# Nanobody variants against NAD(P)H-dependent oxidoreductase subunit E

The target is NAD(P)H-dependent oxidoreductase subunit E from Eubacteriales, possibly a single domain of it.

Target sequence: MKRLQVQVCACNKCIMMGAMEIMENIESLKKLKVQLRLQTQIDLIMDKKICGDLSDDAAPVVIINDEVIEQATPEIVMEKIVKLTQRK

Starting nanobody, numbered sequentially along the chain: QVQLQESGGGLVQAGGSLRVSCAASGRTSSILVTAWFRQAPGKEREFLAAMLRSGTTRYGDSVRGRFTISRDYAKNSVDLQLDGLRPEDTAVYYCAALVRGGSIREPESYAYWGQGTQVTVSS

Predicted complex (target, then binder):
């Protein structure tokens, strides 16, 4: 079973800039994974401290395993998650 | 602008332990990841460990189980405890700060670096 850690910044600016939509897309993927019986586990962490006091143009910040992503979008995040959870 | 200063290096016998510390000053609120790397003569910089702002940690494969990264809130530093040291751990140990998006394990992602502290392990 593979584990993927996704950290989404929950500070006020990141929430206003789309972090909640990113979180919702990840939760929907987790439900689809159960329906399709996929074996990858996604650990979602929401934390207000992730981005510190970065400027508005860096928000929202998401960290997927070892990759720090500025100006994250649901599309960018979902693409990276799919690539990291692909099986051979 | 961030300044990093390492301390705690030195000479130790094989099997021994050292604790190296990274003190940050300047605009420290911009730091997303504080990491430790090392560089032995003639080799590339090697990722050892990282501390994210959330408190989450990452470790390089070669040091898993022997090195521990932690935050010292009293000193406002990020420390690396080096246990079970071997002569091949001899290197300059560097603290680095990532302030933009990038890959945590890649030296190129880090904008700020300390001057390094020498760790020498004798047999």
């Amino acid at each position: 079973m593979k584990r993927l850690q996704v950290q989404v910044c929950a500070c006020n600016k990141c929430i206003m800039m789309g972090a909640m939509e990113i979180m919702e897309n990840i939760e929907s993927l987790k439900k689809l994974k159960v329906q399709l019986r996929l074996q990858t586990q996604i650990d979602l962490i929401m934390d207000k401290k992730i981005c510190g006091d970065l400027s508005d143009d860096a928000a929202p910040v998401v960290i997927i395993n070892d990759e720090v992503i500025e100006q994250a979008t649901p599309e960018i995040v979902m693409e990276k998650i799919v690539k990291l959870t692909q099986r051979k | 602008q961030v300044q990093l200063q390492e301390s705690g290096g030195g000479l130790v016998q094989a099997g021994g332990s050292l604790r190296v510390s990274c003190a940050a000053s300047g605009r420290t609120s911009s730091i997303l990841v504080t990491a430790w790397f090392r560089q032995a003569p003639g080799k590339e910089r090697e990722f050892l460990a990282a501390m994210l702002r959330s408190g989450t940690t990452r470790y390089g494969d070669s040091v898993r189980g022997r090195f521990t990264i932690s935050r010292d809130y009293a000193k406002n530093s990020v420390d690396l405890q080096l246990d079970g040291l071997r002569p091949e751990d001899t290197a300059v140990y560097y603290c680095a700060a990532l302030v933009r998006g990038g890959s945590i394990r890649e030296p190129e992602s880090y904008a700020y670096w300390g001057q390094g502290t020498q760790v020498t392990v004798s047999s």

All structures and effects described here are computed, not measured by experiment.

## 1. Leu32→Tyr

Leu32, in the nanobody's CDR1, rests against the target's Cys51 and Leu54. With Leu32→Tyr, computed binding goes up, and the variant becomes the parent.

Tyrosine keeps those contacts, reaches the target's Val61, Val68 and Glu70, and hydrogen-bonds to Glu70. The binder's Arg53 also now touches Cys51. The ring probably covers more of this hydrophobic patch while offering a hydroxyl to the neighboring carboxylate.

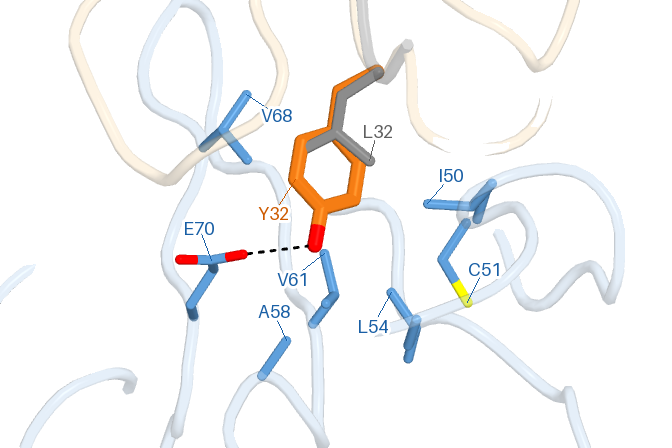
Leu32→Tyr near target Cys51, Leu54, Val61, Val68 and Glu70, with the old side chain gray, the new one orange and target residues blue. These views use one predicted model apiece and draw its polar contacts as dashes; the text counts only contacts that most of the models share.

## 2. Leu52→Asp and Gly102→Arg

Leu52 in CDR2 contacts the target's Ile63, and Gly102 in CDR3 forms a backbone-to-backbone hydrogen bond with the target's Val68. Leu52→Asp with Gly102→Arg is predicted to impair binding severely, leaving no reliable model of the complex.

A carboxylate is a poor partner for isoleucine, and arginine may not fit where the backbones meet. Either could be responsible.

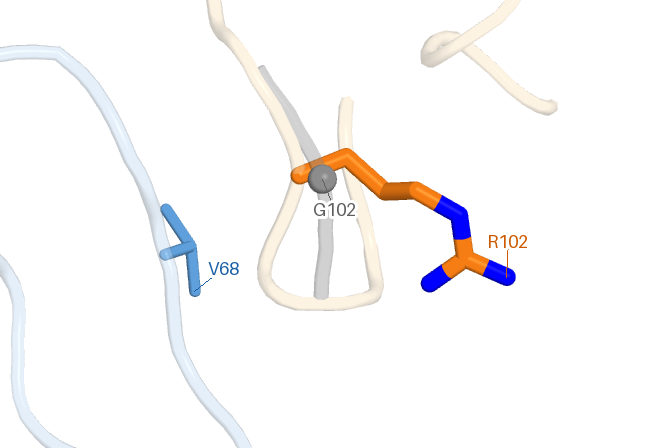
Gly102→Arg overlaid on the parent's pose, beside target Val68.

## 3. Leu98→Gln and Arg105→Met

In CDR3, Leu98 lies against the target's Val68, while Arg105 forms a salt bridge with the target's Asp66. After Leu98→Gln and Arg105→Met, computed binding falls sharply and the nanobody cannot be placed with confidence.

Glutamine makes a hydrophobic contact polar, and methionine cannot form a salt bridge. Their separate costs are unknown.

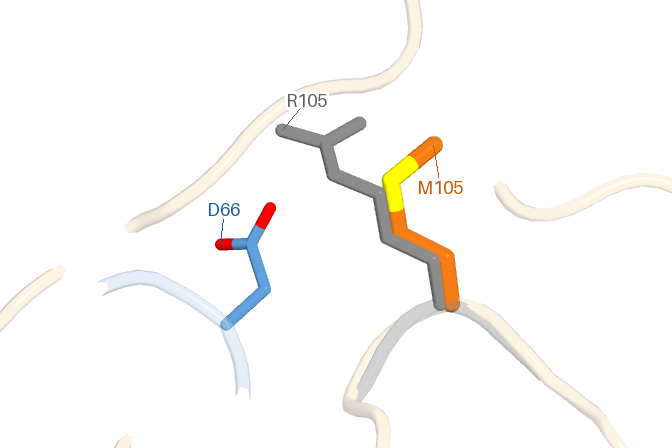
Arg105→Met overlaid on the parent's pose, beside target Asp66.

## 4. Tyr32→His

The binder's Tyr32 spans the target patch from Cys51 to Glu70. Tyr32→His is predicted to impair binding greatly.

Histidine retains the Glu70 hydrogen bond and most of the packing but no longer reaches Cys51, and the binder's Ser29 loses its hold on the target's Asp53. A smaller, more polar ring may fill the patch too poorly to keep CDR1 seated.

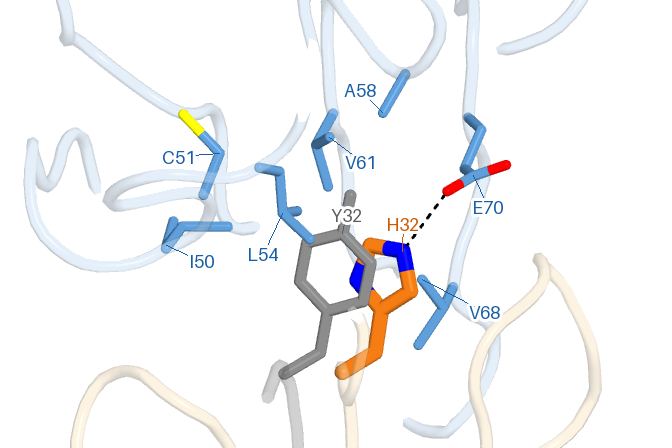
Tyr32→His among target Cys51, Leu54, Val61, Val68 and Glu70.

## 5. Leu52→Tyr and Arg105→Tyr

Leu52→Tyr replaces the binder's contact with target Ile63, and Arg105→Tyr replaces its salt-bridge partner for target Asp66. Computed binding drops steeply, and no dependable pose emerges.

The ring at 52 may be too bulky, and the one at 105 lacks the positive charge. Both Arg105 variants fare badly, though each carries another substitution.

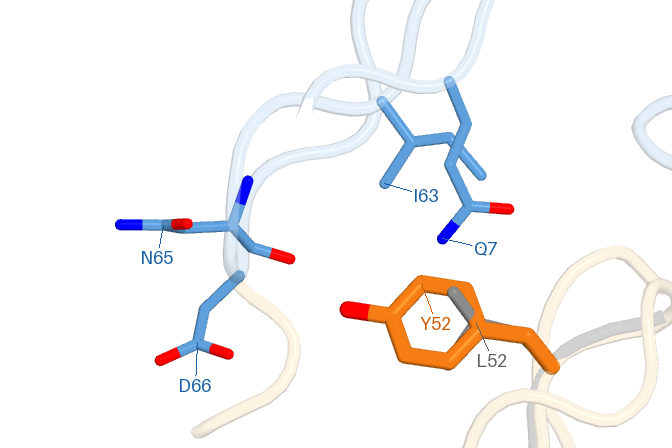
Leu52→Tyr overlaid on the parent's pose, near target Gln7, Ile63, Asn65 and Asp66.

## 6. Ser30→Lys

Ser30 in CDR1 only grazes the target's Asp53. Ser30→Lys leaves computed binding essentially unchanged, and the parent is kept.

Lysine brushes the target's Asp53, Leu54 and Ser55 without forming a salt bridge. The position is probably too exposed for the charge to matter much.

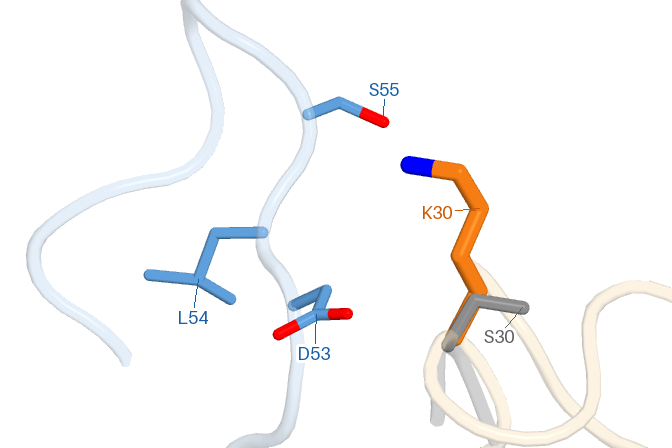
Ser30→Lys near target Asp53, Leu54 and Ser55.

## 7. Ser54→Leu and Ser103→Asn

Ser54 in CDR2 hydrogen-bonds to the target's Gln7, and Ser103 in CDR3 has only a glancing contact with the target's Asp66. Together, Ser54→Leu and Ser103→Asn are predicted to improve binding, and both are carried forward.

Leucine gives up the hydrogen bond to pack against the target's Asp47, Lys49 and Ile50, while Asn103 stays marginal. The added packing is the likelier cause, although this variant does not isolate it.

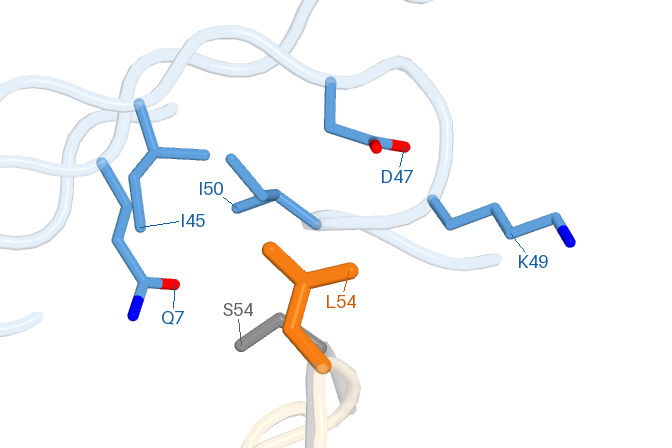
Ser54→Leu among target Gln7, Ile45, Asp47, Lys49 and Ile50.

## 8. Ser29→Asn and Leu54→Ile

Ser29 in CDR1 holds the target's Asp53 through backbone and side-chain hydrogen bonds, and the binder's Leu54 sits against Asp47, Lys49 and Ile50. Computed binding goes up with Ser29→Asn and Leu54→Ile, making this the new parent.

Asn29 keeps the backbone bond and packing but loses the side-chain bond. Ile54 stays on Lys49 and Ile50 and trades Asp47 for the target's Gln7 and Ile45. Its branched shape may suit this more hydrophobic footing, but the gain belongs to the pair.

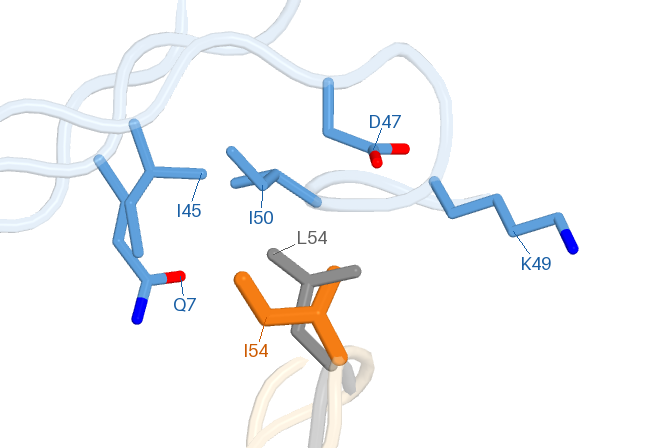
Leu54→Ile among target Gln7, Ile45, Asp47, Lys49 and Ile50.

## 9. Ile54→Trp

The binder's Ile54 nestles among the target's Gln7, Ile45, Lys49 and Ile50. Ile54→Trp sends computed binding far down.

Tryptophan exchanges Gln7 for Asp47, and the neighboring binder residue Arg53 loses its hydrogen bond to the Lys49 backbone. The indole is probably too large to fit without disturbing CDR2.

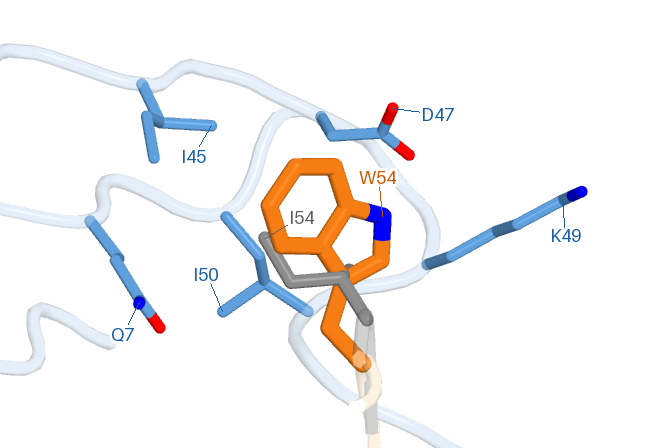
Ile54→Trp among target Gln7, Ile45, Asp47, Lys49 and Ile50.

## 10. Arg53→Thr and Ile104→Lys

Arg53 in CDR2 hydrogen-bonds to the target's Lys49 backbone and lies along Ile50, Cys51 and Gly52. Ile104 in CDR3 packs against the target's Asp66 and pairs with its backbone. Arg53→Thr with Ile104→Lys is predicted to impair binding heavily, and the pose becomes uncertain.

Threonine is probably too short to follow the target loop, and lysine may pack less well than isoleucine despite the acid nearby. The two effects cannot be separated.

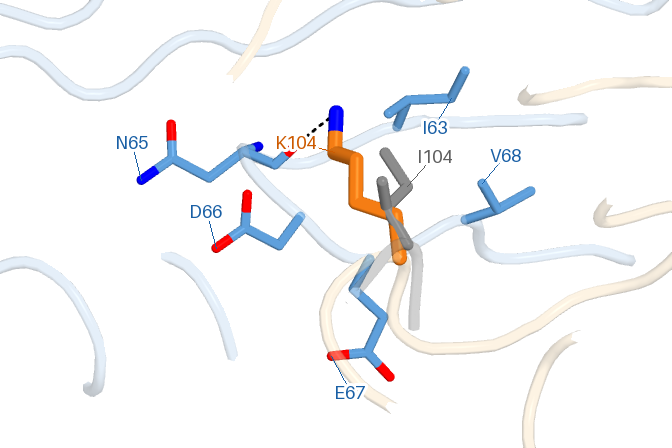
Ile104→Lys near target Ile63, Asn65, Asp66, Glu67 and Val68.

## 11. Tyr32→Ser

Tyr32→Ser exchanges the binder ring that contacts target Cys51, Leu54, Val61, Val68 and Glu70 for a small side chain that also bears a hydroxyl. Computed binding goes down a long way.

Serine still hydrogen-bonds to Glu70, but the packing is gone and the nanobody shifts. Its Asn29 leaves Asp53, and its Arg53 releases the Lys49 backbone to form a salt bridge with Glu70. As with histidine, a bond to Glu70 appears insufficient unless the patch is filled.

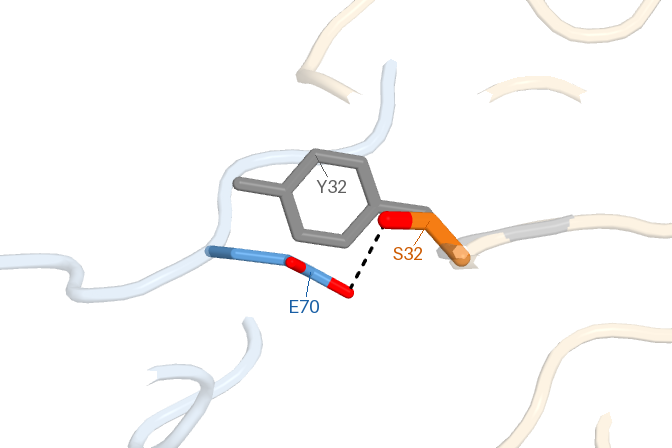
Tyr32→Ser beside target Glu70, with the parent overlaid on the new pose.

## 12. Thr56→Phe and Asn103→Ser

Thr56 in CDR2 hydrogen-bonds to the target's Gln7, and the binder's Asn103 skims Asp66. With Thr56→Phe and Asn103→Ser, computed binding holds about level, so the parent stays.

Phenylalanine loses the hydrogen bond and packs against the target's Gln5, Gln7 and Ile45. The binder's Ile54 meanwhile trades Gln7 and Ile45 for Asp47, and Ser103 remains peripheral. Residues 54 and 56 may compete for the same surface, cancelling any gain.

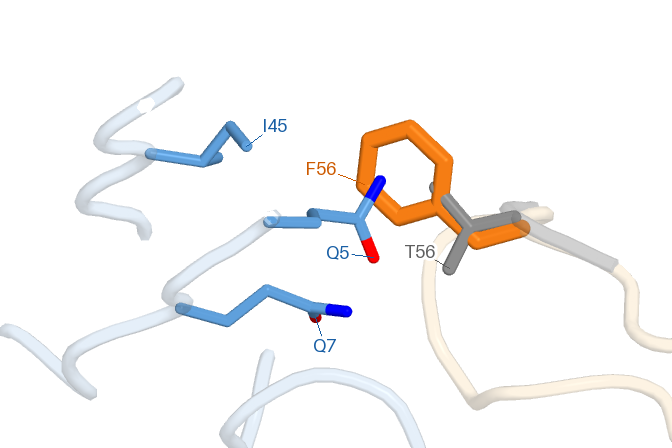
Thr56→Phe beside target Gln5, Gln7 and Ile45.

## 13. Arg53→Met and Gly102→Trp

The binder's Arg53 follows the target loop from Lys49 to Gly52, and its Gly102 pairs with the Val68 backbone. A large fall in computed binding follows Arg53→Met and Gly102→Trp, with no trustworthy placement of the nanobody.

Methionine has length but lacks arginine's hydrogen-bond donors, while tryptophan could crowd the backbone pairing. Either might suffice.

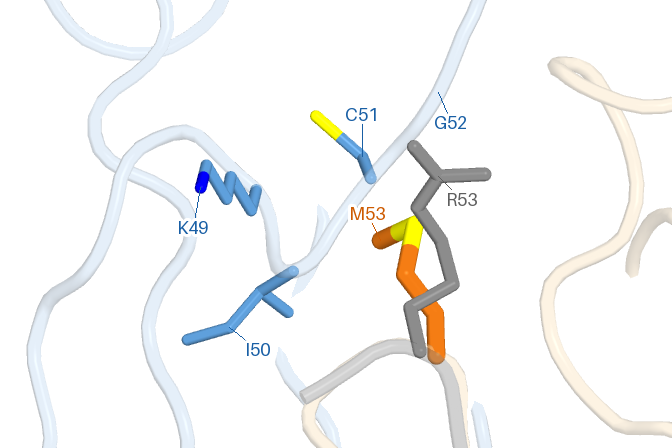
Arg53→Met overlaid on the parent's pose, along target Lys49, Ile50, Cys51 and Gly52.

## 14. Asn29→Lys and Tyr32→Phe

In CDR1, Asn29 pairs with the target's Asp53 backbone, and Tyr32 covers the hydrophobic patch while bonding to Glu70. Asn29→Lys with Tyr32→Phe is predicted to impair binding.

Lys29 makes the same contacts as asparagine. Phe32 keeps the target's Cys51, Leu54, Val61 and Val68 but loses Glu70 entirely. The missing hydroxyl is the more likely cause, though lysine may contribute.

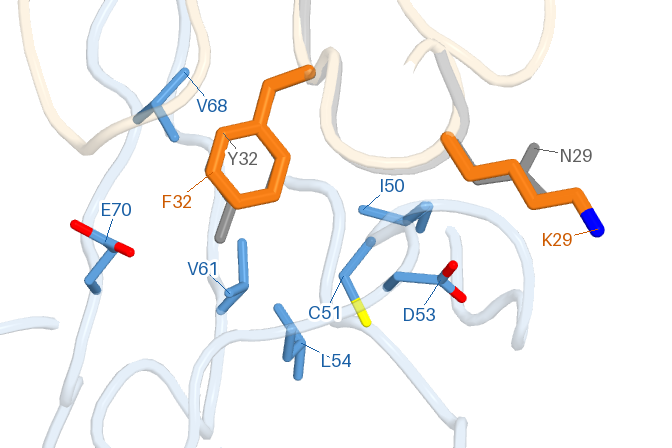
Tyr32→Phe and Asn29→Lys near target Cys51, Asp53, Leu54, Val61, Val68 and Glu70.

## 15. Ser30→Gly and Gly101→Tyr

The binder's Ser30 lightly brushes target Asp53, and Gly101 in CDR3 hydrogen-bonds through its backbone to target Glu70. Under Ser30→Gly and Gly101→Tyr, computed binding goes down sharply.

Gly30 stays marginal. Tyr101 packs against Glu70, but the backbone bond disappears, as does the salt bridge from the binder's Arg100 to Glu70. The ring probably disrupts this polar arrangement, although extra flexibility at 30 could also matter.

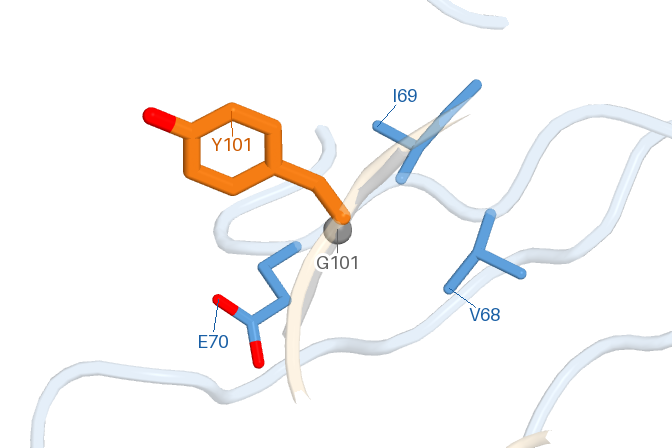
Gly101→Tyr beside target Val68, Ile69 and Glu70.

## 16. Arg53→Ser and Asn103→Arg

Arg53→Ser shortens the binder side chain lying along target Lys49 to Gly52, and Asn103→Arg lengthens one that scarcely reaches target Asp66. Computed binding goes down.

Ser53 hydrogen-bonds to the backbones of Lys49 and Ile50 but loses arginine's packing, and the binder's Ile54 slips from Ile45 toward Asp47. Arg103 gains a salt bridge with the target's Glu67. That probably exposed ion pair seems not to offset the losses in CDR2.

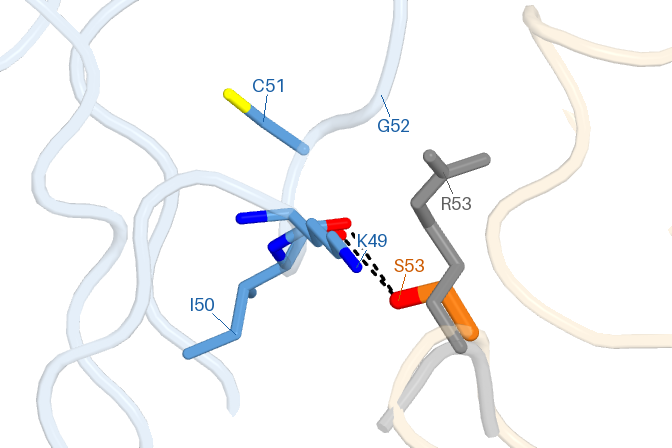
Arg53→Ser along target Lys49, Ile50, Cys51 and Gly52.

## 17. Thr56→Ile and Gly102→Leu

The binder's Thr56 bonds to target Gln7, and its Gly102 to the Val68 backbone. The combination of Thr56→Ile and Gly102→Leu is predicted to impair binding drastically, and no credible pose results.

Position 56 tolerated losing its hydroxyl in variant 12, whereas every variant replacing Gly102 loses a reliable pose. This points to a need for glycine, though it was never changed alone.

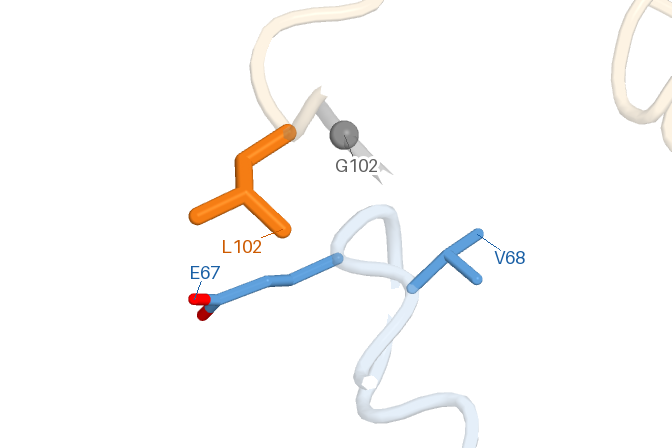
Gly102→Leu beside target Glu67 and Val68.

## The resulting design

Variant 8 is the best overall, carrying Ser29→Asn, Leu32→Tyr, Ser54→Ile and Ser103→Asn. Its interface is modelled with confidence, and its computed binding is far above that of the starting nanobody.

Final sequence: QVQLQESGGGLVQAGGSLRVSCAASGRTNSIYVTAWFRQAPGKEREFLAAMLRIGTTRYGDSVRGRFTISRDYAKNSVDLQLDGLRPEDTAVYYCAALVRGGNIREPESYAYWGQGTQVTVSS

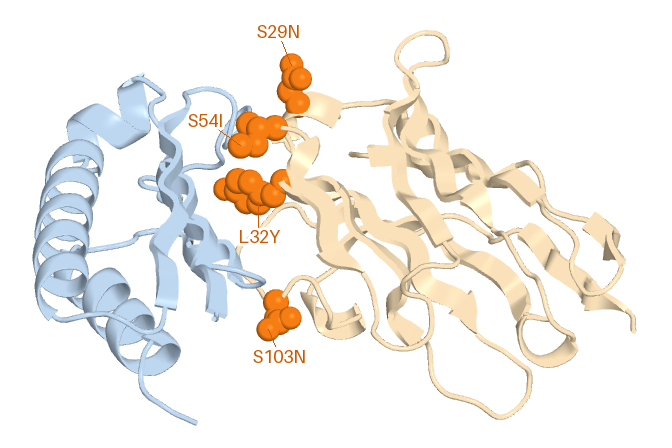
The final complex, with the target pale blue, the binder pale orange and side chains that differ from the start as orange spheres.

## What the predictions favor

The clearest preference is for tyrosine at binder position 32, covering the target's Cys51, Leu54, Val61 and Val68 while hydrogen-bonding to Glu70. In CDR2, the predictions favor a medium-sized branched hydrophobe such as isoleucine at 54 and arginine at 53, along the target's Lys49 to Gly52 loop.

Paired substitutions suggest keeping Gly101 and Gly102, whose backbones bond to the target's Glu70 and Val68. They likewise support Leu52 on Ile63, Leu98 on Val68, and Ile104 and Arg105 at Asp66. The binder's Arg58 and Arg100 form salt bridges with Asp66 and Glu70 respectively, but were never varied. Position 29 keeps its backbone bond to Asp53 with several side chains, and 30, 56 and 103 appear more permissive.

The predictions argue against smaller side chains at 32 or 53, tryptophan at 54, bulk at either CDR3 glycine, and loss of the charge at 105.